Client: The target is a bacterial tRNA-binding protein, possibly a single domain of it. What is its binding site like?

Target sequence: MESDKSTNFFELDIRVGKIIKAEIFEEAKKPAYKLTIDFGDLIGTKKTSAQITNYKLDELQEKPCIAVINLGNKQIGPFMSECLVLGSIAENGDVLLLQPSNKAELGDKVS

Starting minibinder: SRERAIREIVEAARAIPGISEENLRLLEQAIREGKISVRAGRNAVAFARYWLDYDGDPESADWAFMAAMAFYLRASQ

A model of the two together, with the target as the first chain:
Amino acid sequence: MESDKSTNFFELDIRVGKIIKAEIFEEAKKPAYKLTIDFGDLIGTKKTSAQITNYKLDELQEKPCIAVINLGNKQIGPFMSECLVLGSIAENGDVLLLQPSNKAELGDKVS
Amino acid sequence: SRERAIREIVEAARAIPGISEENLRLLEQAIREGKISVRAGRNAVAFARYWLDYDGDPESADWAFMAAMAFYLRASQ
């Protein structure tokens, strides 16, 4: 049976996570970090990358985030991205990570 | 003016490879209906452009656009 991947606007699975590891993505063509994000016990951890070098690495430790987890995997250079972290774009071009409520728990749905 | 802001957002989104006309119409409609703000619309377009600039893949721009729109729409509920 043929596998059919169809993702639309209303089917996106958006979850609360926490960045538990950030490191320089040396292979990226532009300055970026590789991130490991914890989404709680049921979902587990997922890896991604993002151009958020406006943050220092220590600022990202344990930082809450919001990410889409059902877009499938995407190869970016030698790195396999498993989710997409959400941010807004400031006027100066910086990415500002979207933040969940202080009361949110890992793995909570944004619905 | 609000009407001009909406036209500027739609034209900016149309200039980004990978974003479909259907998704453009959904964005425009959501702003006109007040379900998301003009500012949120601008940020969805900017996020799509950011991802296109990062990896050069129109699919990434489309995914980023849809993800931002979905978030802003749900946050306004």
């Amino acid at each position: 049976m043929e596998s059919d991947k169809s993702t639309n606007f209303f089917e996106l699975d958006i979850r609360v996570g926490k960045i538990i590891k950030a490191e320089i993505f040396e292979e990226a063509k532009k300055p970026a970090y590789k991130l490991t994000i914890d989404f709680g016990d049921l979902i587990g951890t997922k890896k991604t990358s993002a151009q958020i070098t406006n943050y220092k690495l220590d600022e990202l430790q344990e930082k809450p985030c919001i990410a889409v987890i059902n877009l499938g995997n995407k190869q970016i250079g030698p790195f396999m991205s498993e989710c997409l972290v959400l941010g807004s774009i400031a006027e100066n071009g910086d990415v500002l990570l979207l933040q969940p409520s202080n009361k949110a728990e890992l793995g909570d749905k944004v619905s | 003016s609000r009407e001009r802001a909406i036209r500027e957002i739609v034209e900016a989104a149309r200039a980004i490879p990978g974003i479909s006309e259907e998704n453009l119409r959904l964005l425009e409609q959501a702003i006109r209906e007040g379900k998301i703000s003009v500012r949120a619309g601008r940020n969805a377009v900017a996020f799509a452009r950011y991802w296109l600039d990062y990896d050069g893949d129109p699919e990434s721009a489309d995914w980023a656009f849809m993800a931002a729109m979905a978030f802003y729409l749900r946050a306004s509920q």

Consultant: The target offers hydrophobic side chains, including Phe9, Leu84, Leu86 and Ile89, alongside polar groups such as Ser49, Gln51 and Lys30. The binder meets them mainly with its third and fourth helices. All structures and outcomes here are inferred from computed predictions, not measured.

Client: What does R74H do to the starting design?

Consultant: The binder's Arg74 hydrogen-bonds to the target backbone at Leu12 and Val110 and rests against Ile14, Val110 and Ser111. Histidine is expected to hurt greatly, so the start remains our reference, the best design so far. No reliable binding arrangement emerges, perhaps because histidine cannot reach that backbone.

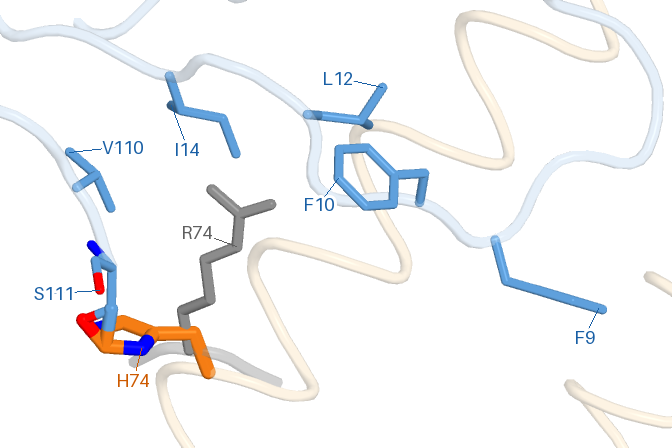
R74H is shown near target Leu12, Ile14 and Val110, with the old side chain gray, the new one orange and target residues blue. Only one of the repeated predictions is pictured each time, with dashes for its possible hydrogen bonds; the text follows the consensus of the predictions, so the two can differ.

Client: And F47R+L73Q?

Consultant: Phe47 lies against target Leu84, Leu86 and Gly87, and Leu73 against target Phe9. Expect this pair to hurt badly. The binder's placement becomes uncertain. Both replacements put polar groups on greasy surfaces, so either could be responsible.

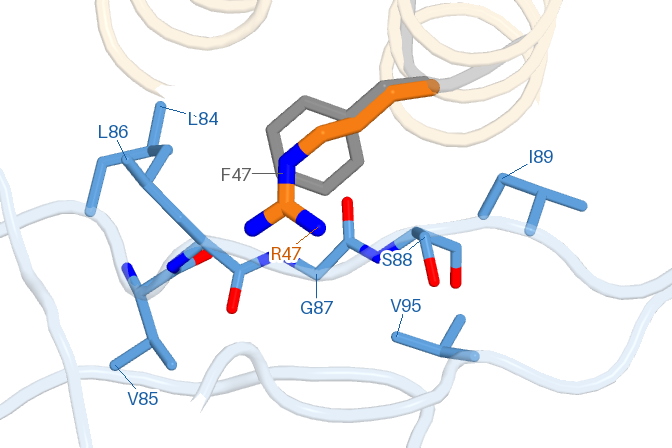
F47R is overlaid on the reference pose beside target Leu84, Leu86 and Gly87.

Client: What about Y50Q+M66E?

Consultant: Tyr50 hydrogen-bonds to the backbone of target Gln51 and contacts Gln51, Ile89 and Val95, while Met66 touches target Asn8. Together the replacements are expected to hurt severely, leaving no dependable pose. Lost hydrophobic contact is a plausible cause, though their effects cannot be separated.

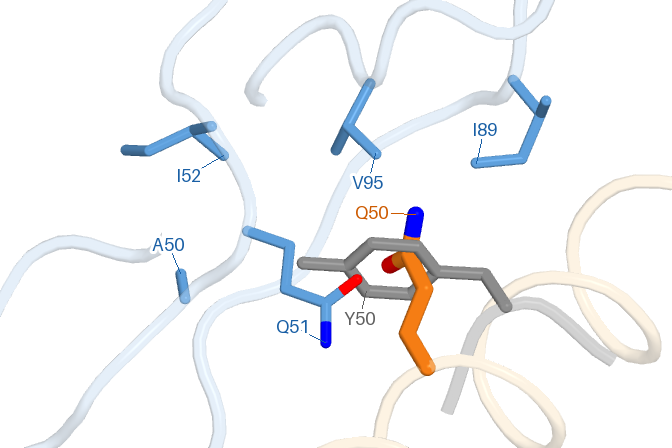
Y50Q appears with target Gln51, Ile89 and Val95.

Client: How does F47L fare?

Consultant: This replaces the ring lying over target Leu84, Leu86 and Gly87, and it is expected to hurt a great deal. The binder cannot be placed with confidence. Leucine is also hydrophobic, so the ring's size or flatness probably matters.

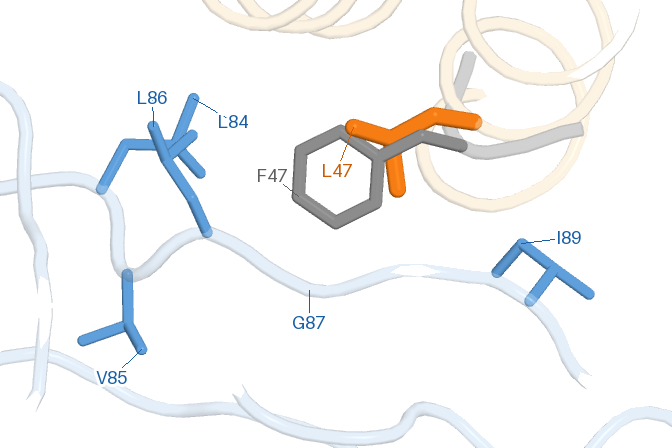
F47L is drawn beside target Leu84, Leu86 and Gly87.

Client: What happens with A30L?

Consultant: Ala30, in the binder's second helix, has no consistent contact with the target. Leucine is expected to help, and this variant becomes the reference. It reaches target Phe9, likely covering more of that ring, although binder Glu59 loses its salt bridge to target Lys74.

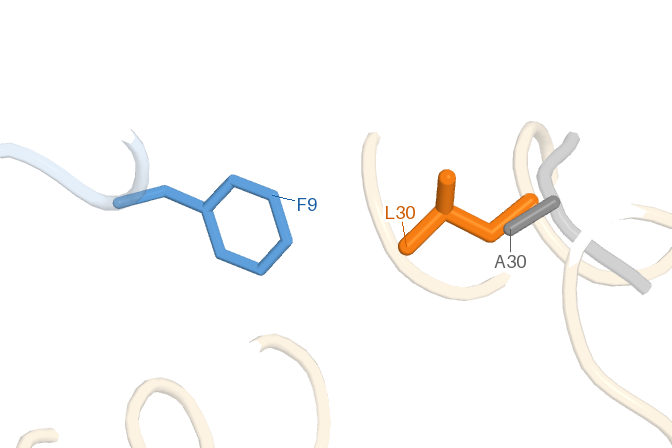
A30L is shown with target Phe9.

Client: And A67L?

Consultant: Ala67, in the fourth helix, only grazes target Leu12, Ile14, Val68 and Leu86. Here leucine is expected to hurt heavily. No trustworthy pose results, which suggests that the space is too tight for it.

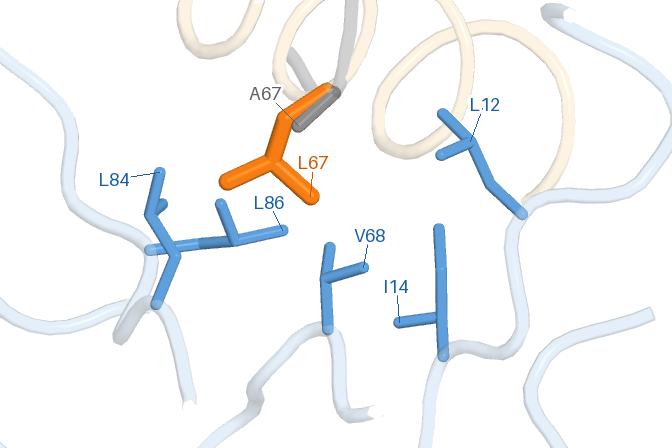
A67L is overlaid on the reference pose among target Leu12, Ile14, Val68 and Leu86.

Client: What is predicted for M66F?

Consultant: In the reference, Met66 sits against target Asn8, Phe9 and Leu12. The replacement is expected to hurt greatly. Yet phenylalanine keeps those neighbors and adds target Lys5, and new contacts appear elsewhere, including a salt bridge from binder Asp62 to that lysine. The contacts do not explain this result.

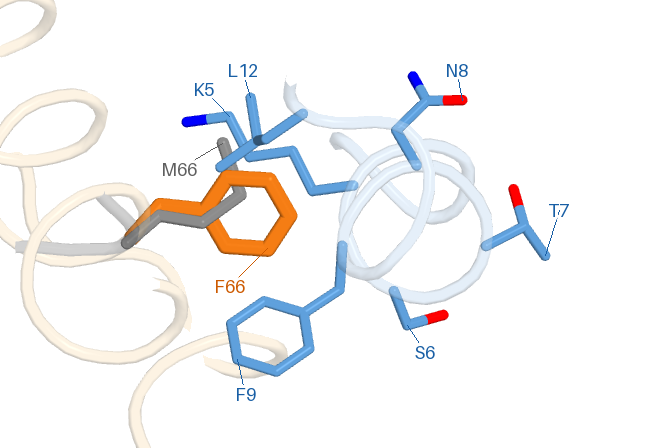
M66F appears with target Lys5, Asn8, Phe9 and Leu12.

Client: How about R74K?

Consultant: Arg74 supplies the hydrogen bonds to the target backbone at Leu12 and Val110. Lysine is expected to hurt. It still lies along target Ile14, Val110 and Ser111 but makes neither bond, so positive charge alone seems a poor substitute for arginine's branched tip.

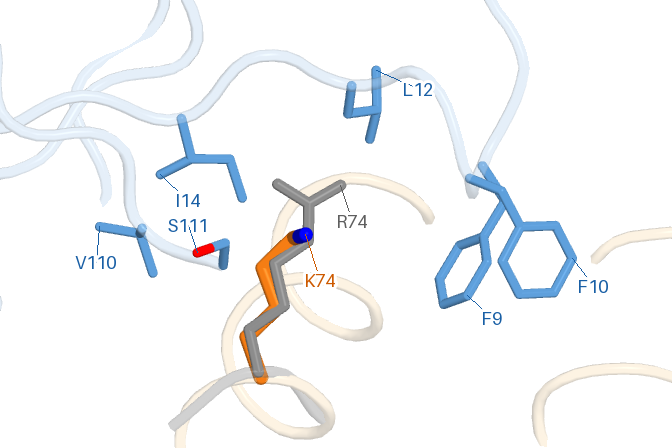
R74K is drawn near target Leu12, Ile14, Val110 and Ser111.

Client: What does W63L+A68M do?

Consultant: Trp63 leans on target Leu71, while Ala68 has no steady partner on the target. The pair is expected to help, and both replacements join A30L in the reference. Leu63 just brushes target Leu71 and Leu84, and Met68 reaches target Leu86. Binder Asn43 also gains contact with target Ser88 and a hydrogen bond to the Ile89 backbone. The helices may sit better, but neither replacement can be credited alone.

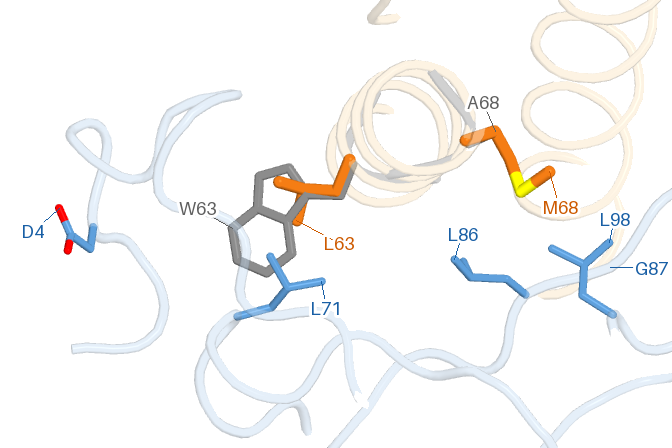
W63L+A68M is shown with target Leu71, Leu86, Gly87 and Leu98.

Client: And L73Y?

Consultant: Leu73 rests on target Phe9. Tyrosine is expected to make little difference, so the reference keeps leucine. Tyr73 touches the same ring, and binder Leu30 regains a contact with it that had lapsed. Either side chain apparently covers this spot adequately.

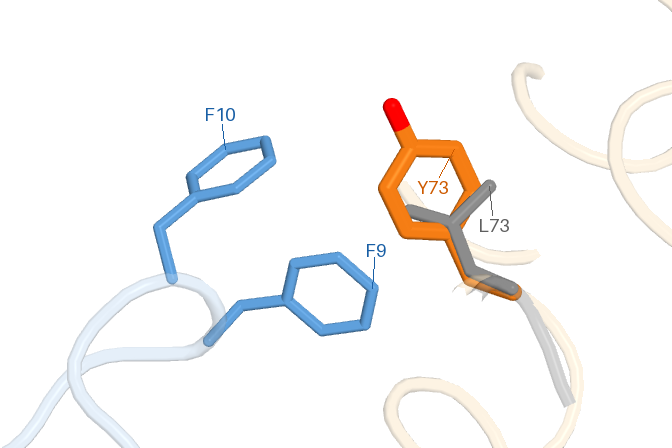
L73Y appears beside target Phe9 and Phe10.

Client: What about L26Y?

Consultant: Leu26 meets target Phe9 from the second helix. Expect tyrosine to hurt here. The contact persists, so the cause is unclear, though the larger, more polar ring may fit less comfortably.

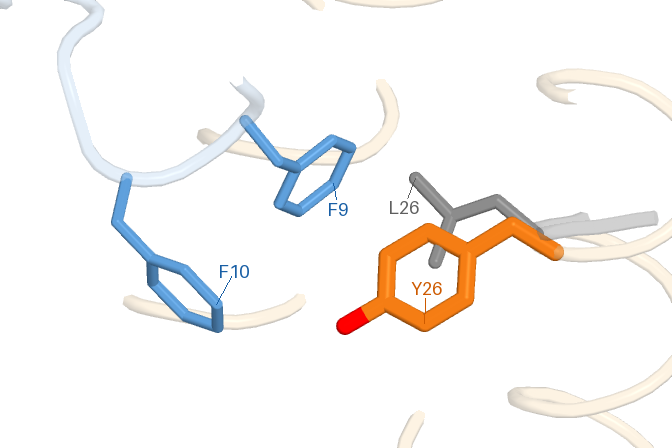
L26Y is drawn with target Phe9 and Phe10.

Client: And the combination L26Y+Y54N?

Consultant: Leu26 touches target Phe9, and Tyr54 lies against target Ala32, Ser49 and Gln51, hydrogen-bonding to Ser49. This combination is expected to hurt severely. Tyr26 keeps its partner, but Asn54 reaches only Gln51, with which it forms a hydrogen bond. Since L26Y alone costs less, losing Tyr54's reach probably adds to the harm.

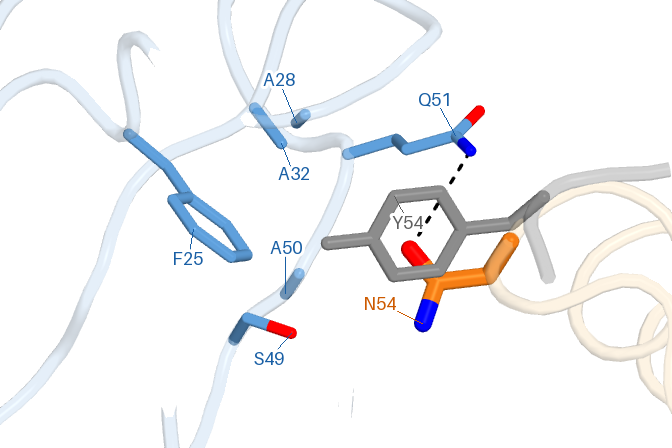
Y54N is shown near target Ala32, Ser49 and Gln51.

Client: How does F71N compare with the reference?

Consultant: Phe71 nestles among target Ile66, Leu86, Leu98 and Val110. Asparagine is expected to hurt. Only the Leu86 contact survives, and a small polar side chain presumably leaves this hydrophobic patch poorly covered.

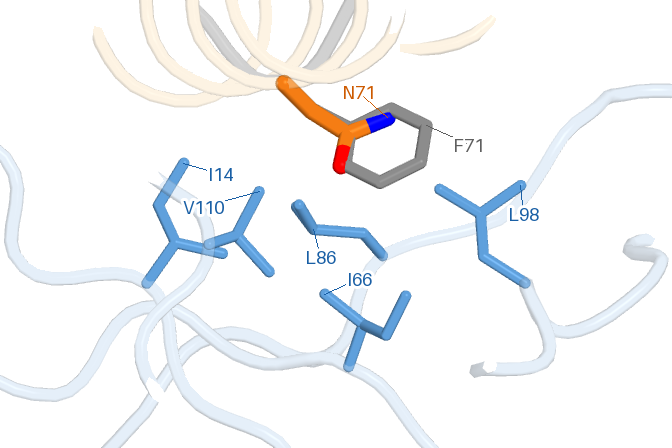
F71N appears among target Ile66, Leu86, Leu98 and Val110.

Client: What happens with F47S+M66F?

Consultant: Phe47 now contacts target Leu86, Gly87 and Ile89, and Met66 contacts target Asn8, Phe9 and Leu12. These replacements are expected to hurt badly. Ser47 hardly reaches Gly87 and Ile89, while Phe66 retains methionine's neighbors. Losing the Phe47 ring plausibly contributes, but M66F alone is very costly in an earlier reference, so serine's share is unknown.

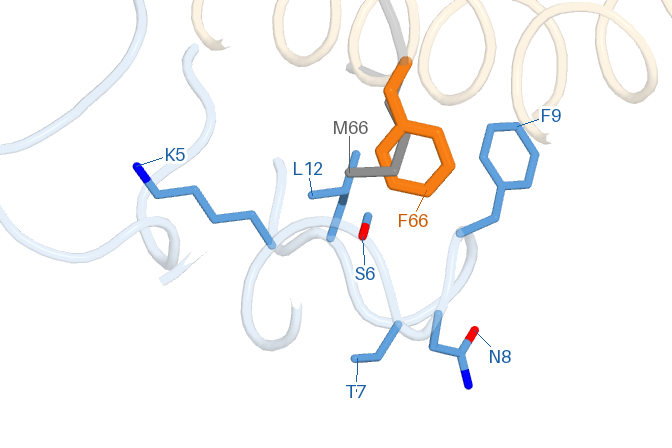
M66F is drawn beside target Asn8, Phe9 and Leu12.

Client: And A64I?

Consultant: Ala64 makes only glancing contact with target Leu84. Isoleucine is expected to hurt. It meets Leu84 more fully, while target Ile14 exchanges contact with binder Arg74 for contact with Phe71. The added bulk may nudge the fourth helix out of position.

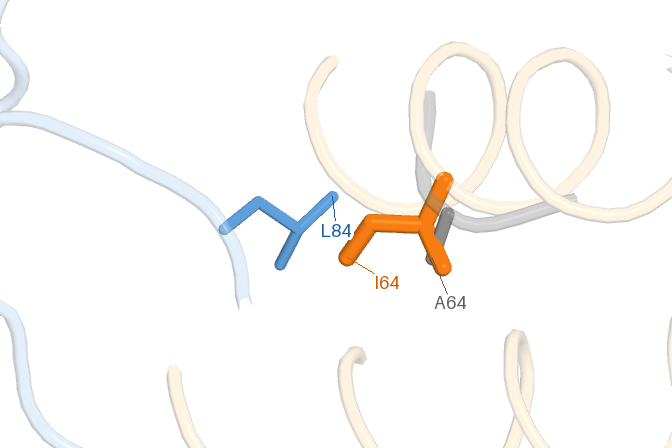
A64I is shown next to target Leu84.

Client: What does W51R do?

Consultant: Trp51, in the third helix, rests against target Leu84. Arginine is expected to help, and it is carried into the reference. It keeps that contact and adds a hydrogen bond to the backbone of target Ser49. Its long carbon chain and polar tip likely suit this mixed surface.

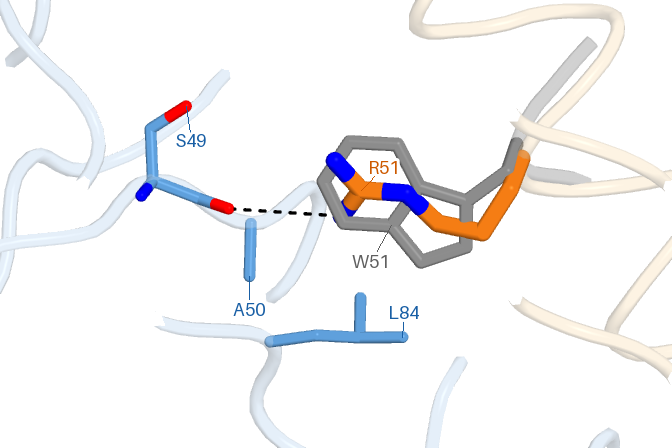
W51R appears with target Ser49, Ala50 and Leu84.

Client: How about D53E?

Consultant: Asp53 forms a salt bridge with target Lys30. Glutamate is expected neither to help nor to hurt appreciably, so aspartate stays. Glu53 scarcely meets the lysine, suggesting that this bridge contributes little.

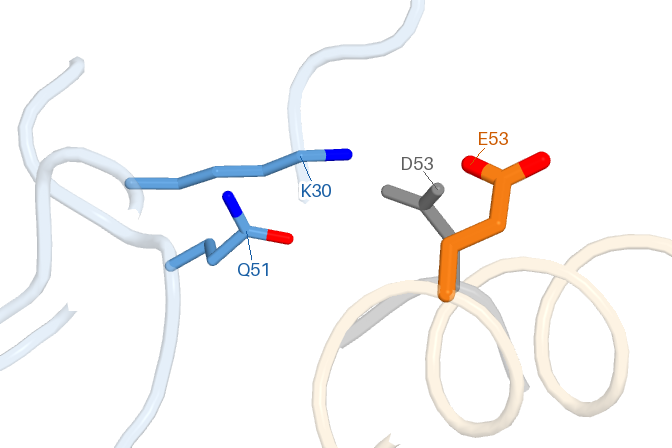
D53E is drawn near target Lys30 and Gln51.

Client: Which design ranks highest overall?

Consultant: The variant carrying A30L+W51R+W63L+A68M, which has a confidently predicted interface and ranks far above the start.

Its sequence: SRERAIREIVEAARAIPGISEENLRLLEQLIREGKISVRAGRNAVAFARYRLDYDGDPESADLAFMAMMAFYLRASQ

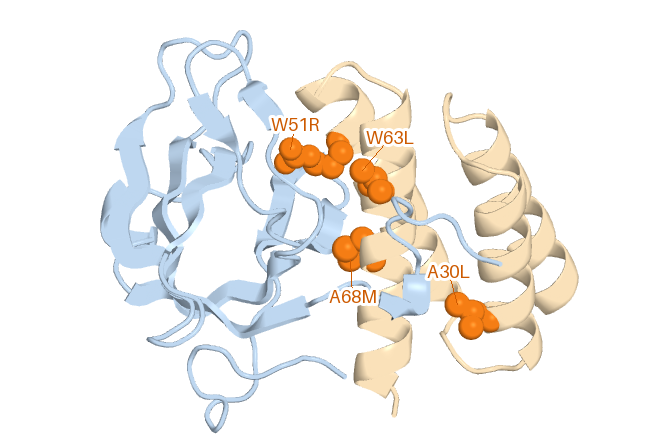
The whole final complex is shown with the target pale blue, the binder pale orange and side chains that differ from the start as orange spheres.

Client: So what does this target want from a binder?

Consultant: The predictions favor aromatic rings at binder positions 47 and 71, over the hydrophobic surface around target Leu86, and arginines at 51 and 74, where they hydrogen-bond to the target backbone. They also favor keeping Tyr50 and Tyr54 near target Gln51, although that evidence comes from paired replacements. Around target Phe9, they support leucine at binder positions 26 and 30, though the latter's contact is intermittent, and accept leucine or tyrosine at 73. Leu63 and Met68 are favored as a pair.

They argue against enlarging binder Ala64 or Ala67, placing phenylalanine at 66 or tyrosine at 26, and giving up the rings at 47 and 71. Even conservative replacements, such as F47L and R74K, are expected to hurt.